The target is an ArsR family transcriptional regulator from Bacteroidota.

Target sequence: MKLINFDQQELEQKSEALKAMAHPVRLAILQYLIENKKLSVTEIHELLNMEQATTSHHLGILKNRGVLASQRDGKNTFYFIRNEQMKKLVETIISAKI

Starting antibody Fv, numbered sequentially along VH and along VL: VH: QVQLVQSGAEVKKPGSSVKVSCKASGGSSSSAGISWVRQAPGQGLEWMGWISRILGIPNYAQKFQGRVIITADESSNTAYMELNSLKSEDTAVYYCAKLSIIRNEKKDDGVAFLLDIWGQGTMVTVSS VL: DIVLTQTPLSLPVSLGDQASISCRSSQSLEGLDGNTRLHWYLQKPGQSPKLLIYKVSNRFSGVPDRFSGSGSGTDFTLKISRVEAEDLGVYFCSQIGENLRTTFGAGTKLELK

A model of the two together, with the target as the first chain:
């Protein structure tokens, strides 16, 4: 029997993902990752024209809250949007006219 | 195809300023931003600085720090380079160039950054 | 900033000759990611520069295969196997460094004897 359906943990996870995206720098990072599939920390901080430490901080927020994933490849860590569902959400946010 | 169209030639007096525009048009392609390069008559290419596309953060060559201001206007898709306190040595053709992001389809080793599309150049003459 | 030294500054040729242009950097251009951001441009008289070769040896779209680039570390070379009239002009090497700061070599003028 299906009553009122409420999953507090799922709602909190979705909320944390939305909060992770709510920053101009992190939106800029997401736009570059939509355009370029995957990018290293080095490539991202150069594209933003920002310091690498600041960029790594923002990437950590996006990864730890389920927006991005990363993969080590020798000398670099590459970041990308976690999955296709998240990619569609990010594309919608980036293209939305406000 | 992306095109960069620059403002027309200018004649300036020493001590004045010049502001050159660079309007991007055409199709979309991945871009890091716009770079500015000048060339004095009979001389080589001299990088002045660049501005990042999404956040609009500039970075200047040390030689021009304090005299150059690079800006962009998202609504008109136009970048600007302003050079202050002009001297006769600033007589040059000023180019904008698209700083592009290129991925090799066959080798998945990251991206390349390069200047692939250049404006037509803007002659700035500084004389009394 | 990184200094790029080109030799020769002037290279007189006959059509059909091979041509070789050297670019030497003041420090290694091999990035931490293993990429070498050394590029070559041609500027024909009265025109904007055009990209020929990127990342040492990759020909840009539409560039004829008579152009080739090579090198590593601090020493780089552009070769033209058979010079044609359309190849005349000034060749620049360029590097894109940290924070996408750019420098150019002084140029090599390829001209008829």
């Amino acid at each position: 029997m299906k009553l009122i359906n409420f999953d507090q943990q799922e709602l909190e996870q979705k909320s944390e993902a939305l909060k992770a995206m709510a920053h101009p720098v992190r939106l800029a990072i997401l736009q570059y990752l939509i355009e370029n599939k995957k990018l290293s920390v080095t490539e991202i901080h150069e594209l933003l024209n920002m310091e690498q430490a600041t960029t790594s901080h923002h990437l950590g927020i996006l990864k730890n809250r389920g927006v991005l994933a990363s993969q080590r490849d020798g000398k670099n860590t590459f970041y990308f949007i976690r999955n296709e569902q998240m990619k569609k959400l990010v594309e919608t946010i980036i293209s939305a006219k406000i | 195809q992306v095109q960069l169209v620059q403002s027309g030639a200018e004649v300036k007096k020493p001590g004045s300023s010049v502001k050159v525009s660079c309007k991007a048009s055409g199709g979309s392609s991945s871009s890091a931003g716009i770079s500015w390069v000048r060339q004095a008559p009979g001389q080589g290419l001299e990088w002045m600085g660049w501005i990042s596309r999404i956040l609009g953060i500039p970075n200047y060559a040390q030689k021009f720090q304090g005299r150059v201001i690079i800006t962009a206007d998202e609504s008109s898709n136009t970048a600007y380079m302003e050079l202050n306190s002009l001297k006769s040595e600033d007589t040059a053709v000023y180019y904008c160039a698209k700083l592009s992001i290129i991925r090799n389809e066959k080798k998945d080793d990251g991206v390349a950054f390069l200047l692939d599309i250049w404006g037509q150049g803007t002659m700035v003459t500084v004389s009394s | 900033d990184i200094v790029l030294t080109q030799t020769p500054l002037s290279l007189p040729v006959s059509l059909g000759d091979q041509a070789s242009i050297s670019c030497r950097s003041s420090q290694s251009l091999e990035g931490l990611d293993g990429n070498t951001r050394l590029h070559w441009y041609l500027q024909k008289p009265g025109q904007s520069p055009k990209l020929l070769i990127y990342k040492v040896s990759n020909r840009f779209s539409g560039v004829p295969d008579r152009f080739s680039g090579s090198g590593s570390g601090t020493d780089f070379t552009l070769k033209i196997s058979r010079v044609e009239a359309e190849d005349l002009g000034v060749y620049f090497c360029s590097q894109i460094g940290e924070n996408l700061r750019t420098t150019f070599g002084a140029g090599t003028k390829l001209e008829l004897k």

All structures and binding effects here come from building and evaluating interfaces by computer, not from measurement.

The starting design is the first template, and the opening step applies VH D108Q to a CDR-H3 aspartate that forms a salt bridge with target Lys38. Predicted binding is essentially unchanged, so the template stays. Gln108 loses the bridge and only grazes target Asp73, suggesting that this charge pair contributes little.

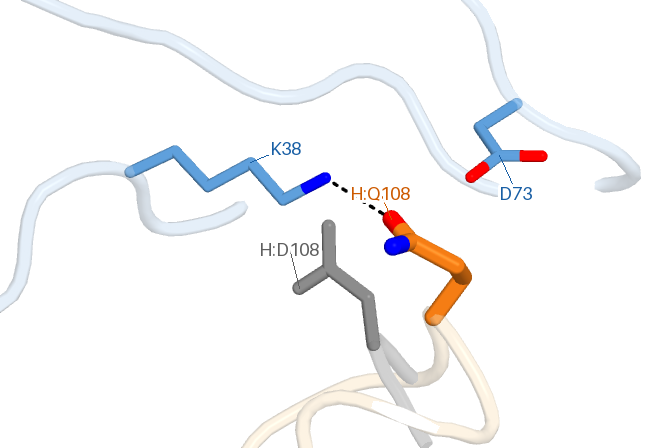
VH D108Q near target Lys38 and Asp73, with the old side chain gray, the new one orange and target residues blue. Here and below, any dashes link polar atoms that lie close in one sampled model; only those that persist from model to model count as bonds in the text.

The next step is VH S30N+I54L. Ser30 in CDR-H1 hydrogen-bonds to target Asn36, and Ile54 in CDR-H2 rests on the target's helical Ala28, Gln31 and Tyr32. The pair is predicted to boost binding and becomes the template. Both new residues keep those partners, while VH Leu55 gains target Met50 and VH Ile101 leaves target Asn36. Leucine may fit the helix better, but neither swap can be credited alone.

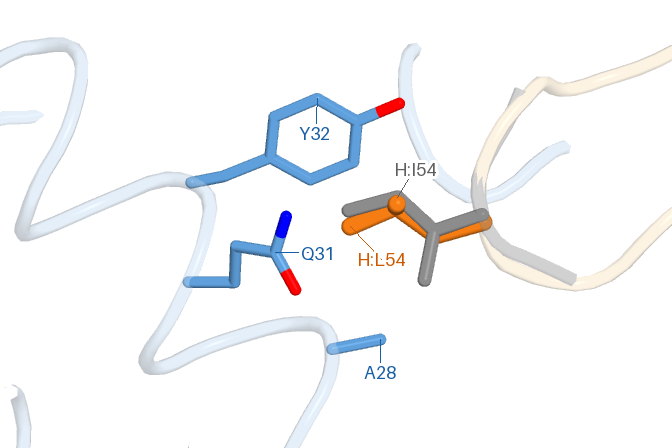
VH I54L beside target Ala28, Gln31 and Tyr32.

VH R53I replaces the CDR-H2 arginine that pairs with target Glu35. Predicted binding is far weaker, and the swap is dropped. Ile53 finds no lasting partner, and VH Leu55 slips off target Met50. A short hydrocarbon side chain offers a carboxylate neither charge nor hydrogen bonds, so the lost salt bridge is the likely cause.

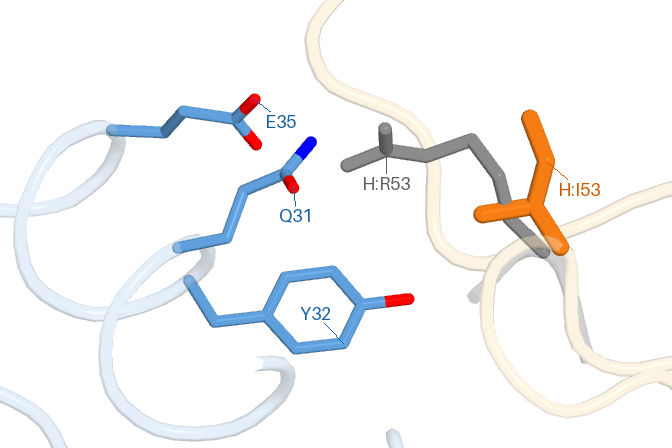
VH R53I with target Gln31, Tyr32 and Glu35.

In CDR-H3, VH G110H adds a side chain where glycine only skims target Glu43. This design is predicted to bind more tightly and takes over as the template. His110 hydrogen-bonds to Glu43 and lies against target Phe78, while the bridge to target Lys38 passes from VH Asp108 to VH Asp109. A polar aromatic ring plausibly suits a site with both an acid and a phenyl group.

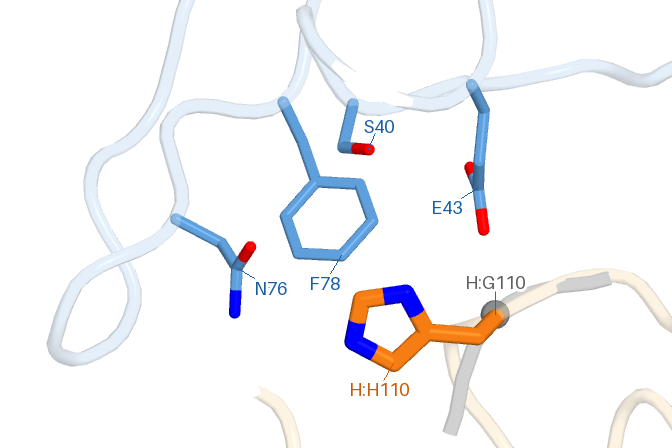
VH G110H among target Ser40, Glu43, Asn76 and Phe78.

VH L55I + VL L100N alters two leucines, the first touching target Ala28 and Leu48, the second reaching from CDR-L3 to target Glu46. The combination is expected to hurt and is set aside. Ile55 trades Leu48 for target Val25, and Asn100 hydrogen-bonds to the Glu46 backbone. Poorer nonpolar packing at either site could be responsible.

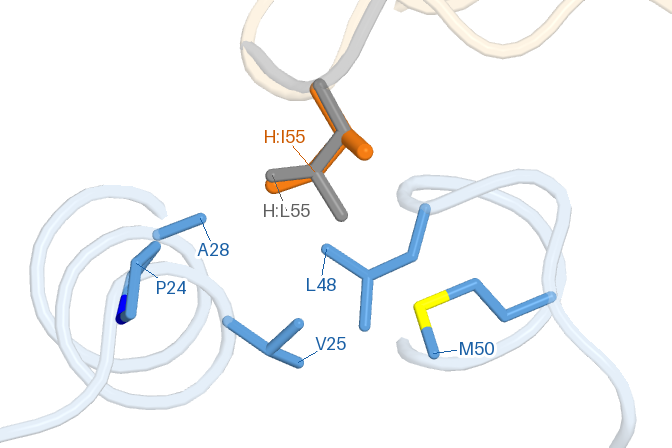
VH L55I with target Pro24, Val25, Ala28, Leu48 and Met50.

VH W50V+L55I+N59T + VL R37H is a broader step. In CDR-H2, Trp50 leans on target Asn49, Asn59 brushes it, and Leu55 meets target Ala28 and Leu48; Arg37 in CDR-L1 bridges to target Glu46. The set is predicted to diminish binding sharply and is discarded. Val50 and His37 lose touch with the target, and Ile55 keeps only Ala28. These losses, which cannot be ranked here, apparently outweigh a new hydrogen bond from Thr59 to Asn49.

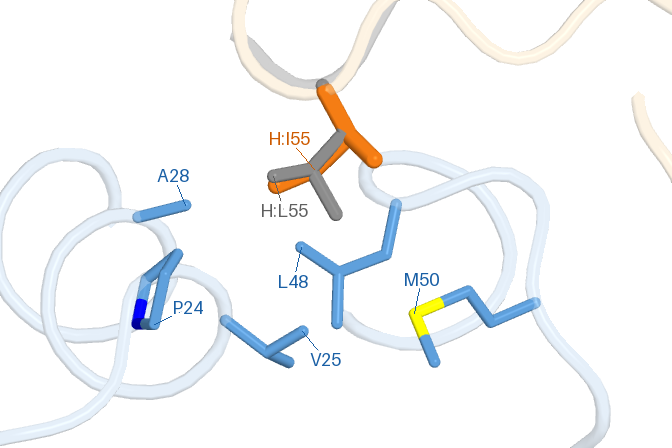
VH L55I shown against target Pro24, Val25, Ala28, Leu48 and Met50.

VL E30V changes a CDR-L1 glutamate with no persistent partner on the target. Predicted binding holds level, as does the template. Val30 makes no lasting contact either, which probably explains why removing the charge matters so little.

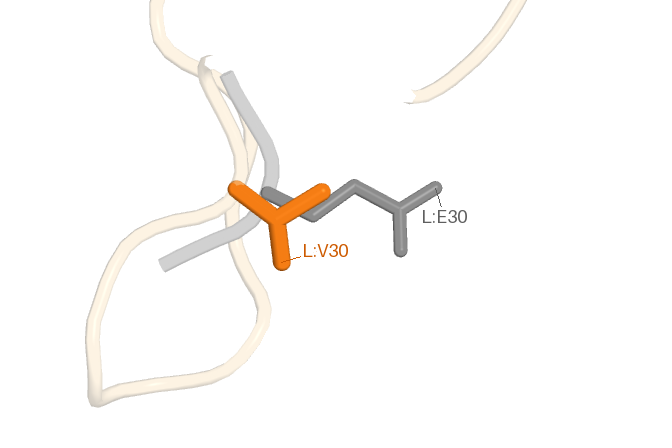
VL E30V, with no target residue close enough to draw.

VH A32P acts on a CDR-H1 alanine in light contact with target Tyr32 and Leu47. The variant is predicted to bind much more weakly and is rejected. Pro32 does settle against Leu47, so the contacts do not explain the drop. Proline restricts the backbone and lacks an amide hydrogen, and it may distort or crowd the loop.

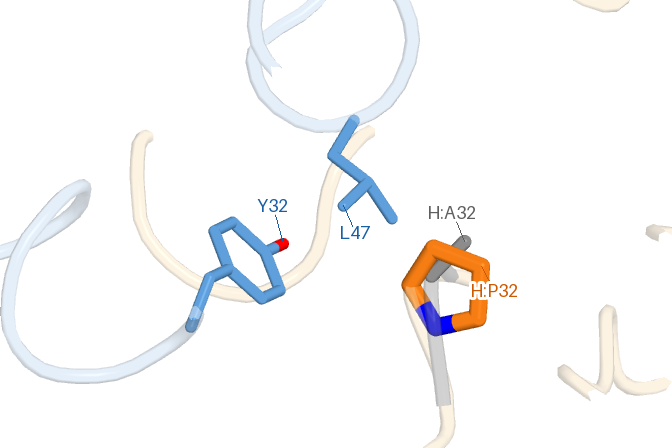
VH A32P next to target Tyr32 and Leu47.

With VL L32Y, the step concerns a CDR-L1 leucine that just reaches target Lys75. The swap is expected neither to help nor to hurt and is not kept. The tyrosine rests on target Thr42, but extra contact at this seemingly peripheral site appears to be worth little.

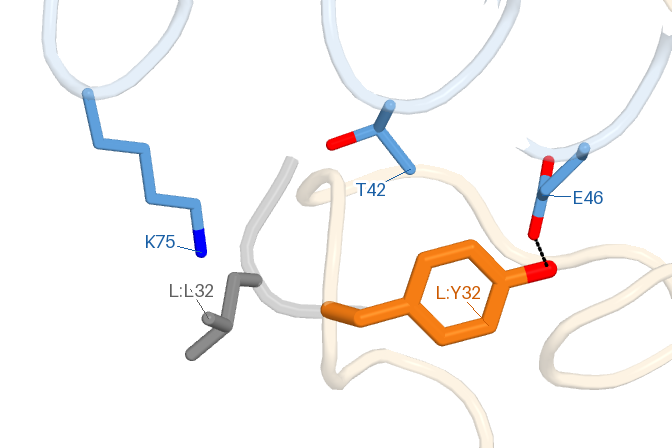
VL L32Y near target Thr42, Glu46 and Lys75.

VH D109R+H110G returns to CDR-H3. Asp109 bridges to target Lys38 and touches target Phe78 but sits near the like charge of target Asp73, while His110 engages target Glu43 and Phe78. Predicted binding is weaker, so the template stands. Arg109 forms a salt bridge with Asp73, yet Gly110 is left with only glancing contacts. Given the earlier gain from histidine alone, its removal is the likelier cause.

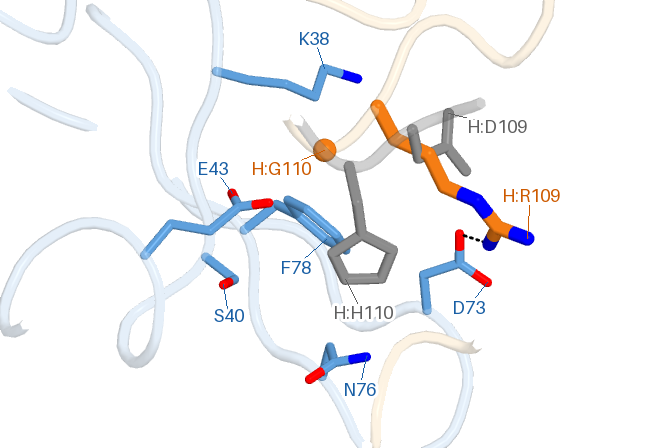
VH D109R+H110G with target Lys38, Glu43, Asp73 and Phe78.

VH L55N puts an amide in place of the leucine lying against target Ala28 and Leu48. It is predicted to diminish binding and is not adopted. Asn55 hydrogen-bonds to the Leu48 backbone, and VH Ala32 and VH Ser52 gain hydrogen bonds too. These seem a poor exchange for covering a hydrophobic patch with a hydrophobic side chain.

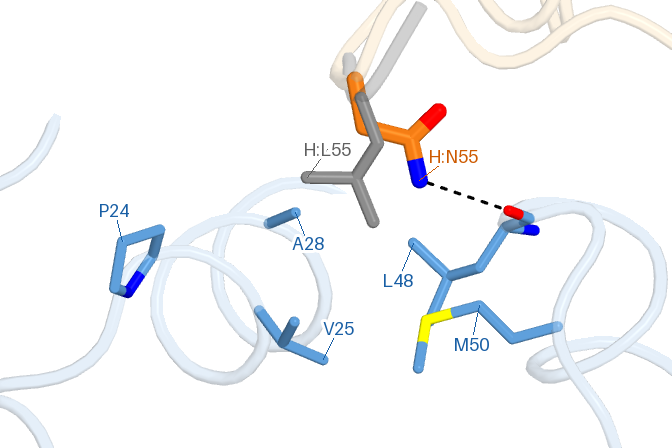
VH L55N facing target Pro24, Val25, Ala28, Leu48 and Met50.

VH N30L exchanges the CDR-H1 asparagine hydrogen-bonded to target Asn36. Predicted binding is about the same, and asparagine remains in the template. Leu30 lies against target Glu35 instead, so the hydrogen bond looks replaceable.

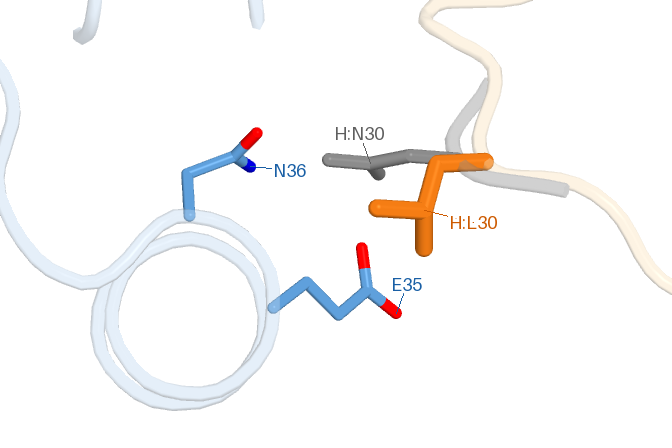
VH N30L beside target Glu35 and Asn36.

VL L100E changes only the CDR-L3 leucine resting on target Glu46. The swap is expected to hurt, and leucine is retained. Glu100 still touches Glu46 but brings a second negative charge close to it. Repulsion probably adds to the cost of losing a nonpolar side chain, a loss shared with the earlier asparagine variant.

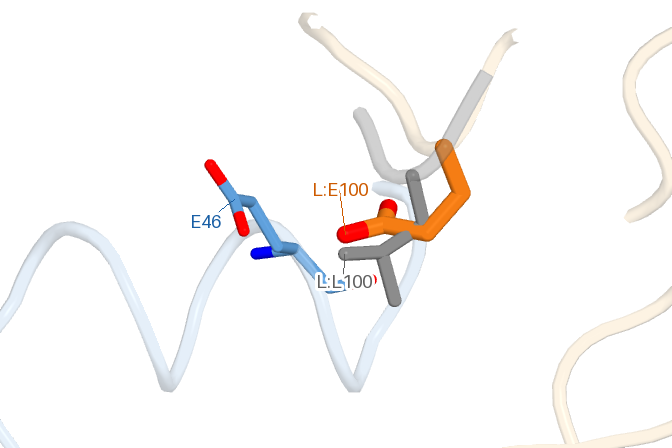
VL L100E next to target Glu46.

The following step is VH G56R+K106P+D109P + VL L32S. Gly56 in CDR-H2 and Lys106 in CDR-H3 have no regular target partners, Asp109 sits among target Lys38, Asp73 and Phe78, and VL Leu32 grazes target Lys75. Predicted binding is stronger, making this the new template. Pro109 keeps Phe78 while shedding both the Lys38 bridge and the like-charge approach to Asp73. Arg56 and Pro106 stay clear of the target, and Ser32 skims target Thr42 and Asn76. Relieved repulsion or a stiffer CDR-H3 could explain the gain, though no swap is isolated.

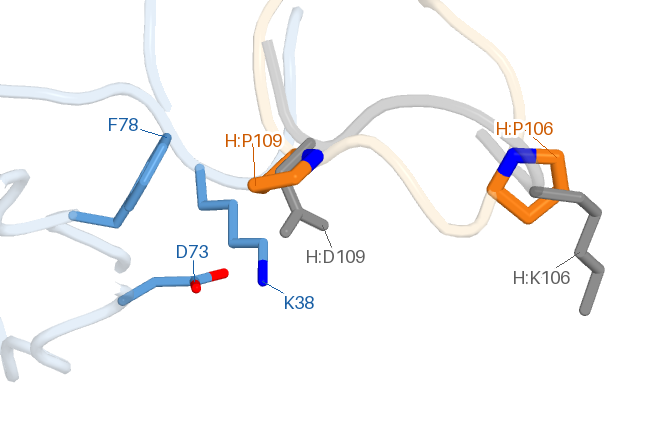
VH D109P+K106P with target Lys38, Asp73 and Phe78.

VH S52A removes the hydroxyl from a CDR-H2 serine in faint contact with target Leu47, Leu48 and Asn49. Predicted binding hardly moves, and the template is unaltered. Ala52 keeps the same light contacts, although VH Leu55 loses target Met50. The hydroxyl appears dispensable.

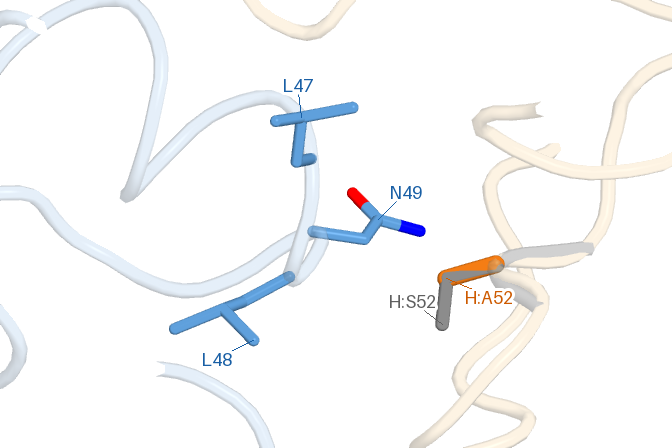
VH S52A near target Leu47, Leu48 and Asn49.

VH A32I+R53S revisits the alanine brushing target Tyr32 and Leu47 and the arginine paired with target Glu35. This design is predicted to bind far more weakly and is abandoned. Ile32 presses on both neighbors, but Ser53 makes no bridge, VH Asn30 loses target Asn36, and VH Leu55 loses target Val25 and Met50. Both positions were sensitive when changed alone, so crowding and the missing charge may each contribute.

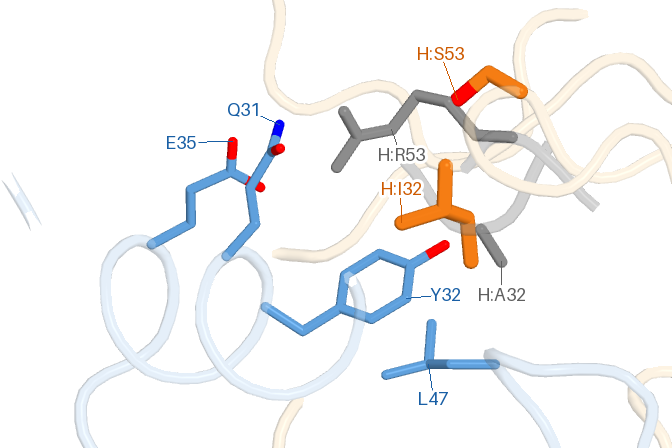
VH A32I+R53S with target Gln31, Tyr32, Glu35 and Leu47.

The best design overall carries VH S30N+I54L+G56R+K106P+D109P+G110H + VL L32S. Its interface is modelled with confidence, and its predicted binding is far stronger than that of the starting design.

Final sequence: VH: QVQLVQSGAEVKKPGSSVKVSCKASGGSSNSAGISWVRQAPGQGLEWMGWISRLLRIPNYAQKFQGRVIITADESSNTAYMELNSLKSEDTAVYYCAKLSIIRNEPKDPHVAFLLDIWGQGTMVTVSS VL: DIVLTQTPLSLPVSLGDQASISCRSSQSLEGSDGNTRLHWYLQKPGQSPKLLIYKVSNRFSGVPDRFSGSGSGTDFTLKISRVEAEDLGVYFCSQIGENLRTTFGAGTKLELK

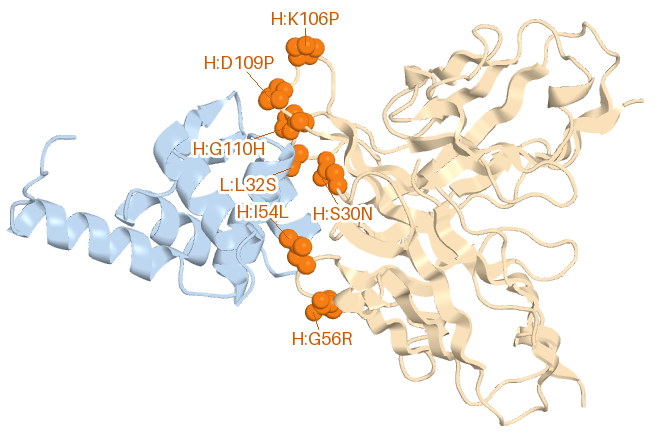
The whole final complex, with the target pale blue, the binder pale orange and side chains that differ from the start as orange spheres.

Against this target, the predictions favor a binder that covers the helical surface with nonpolar side chains and gives its glutamates suitable partners. In CDR-H2, they favor arginine at VH 53 opposite target Glu35, leucine at VH 55 on target Val25, Ala28, Leu48 and Met50, and an aliphatic residue at VH 54 against target Tyr32. In CDR-H3, histidine at VH 110 serves target Glu43 and Phe78, supported by the untested nonpolar contacts of VH Ile101, Val111 and Phe113. Leucine at VL 100 suits target Glu46. VL Arg37, which bridges to that glutamate, and VH Trp50, against target Asn49, seem worth keeping, although they were changed only as part of a group.

The predictions disfavor removing the charge at VH 53, enlarging VH Ala32, shrinking VH His110, making VH 55 polar or placing an acid beside target Glu46. VH 30 and 52 and VL 30 and 32 tolerate the swaps tried, and a salt bridge to target Lys38 appears unnecessary.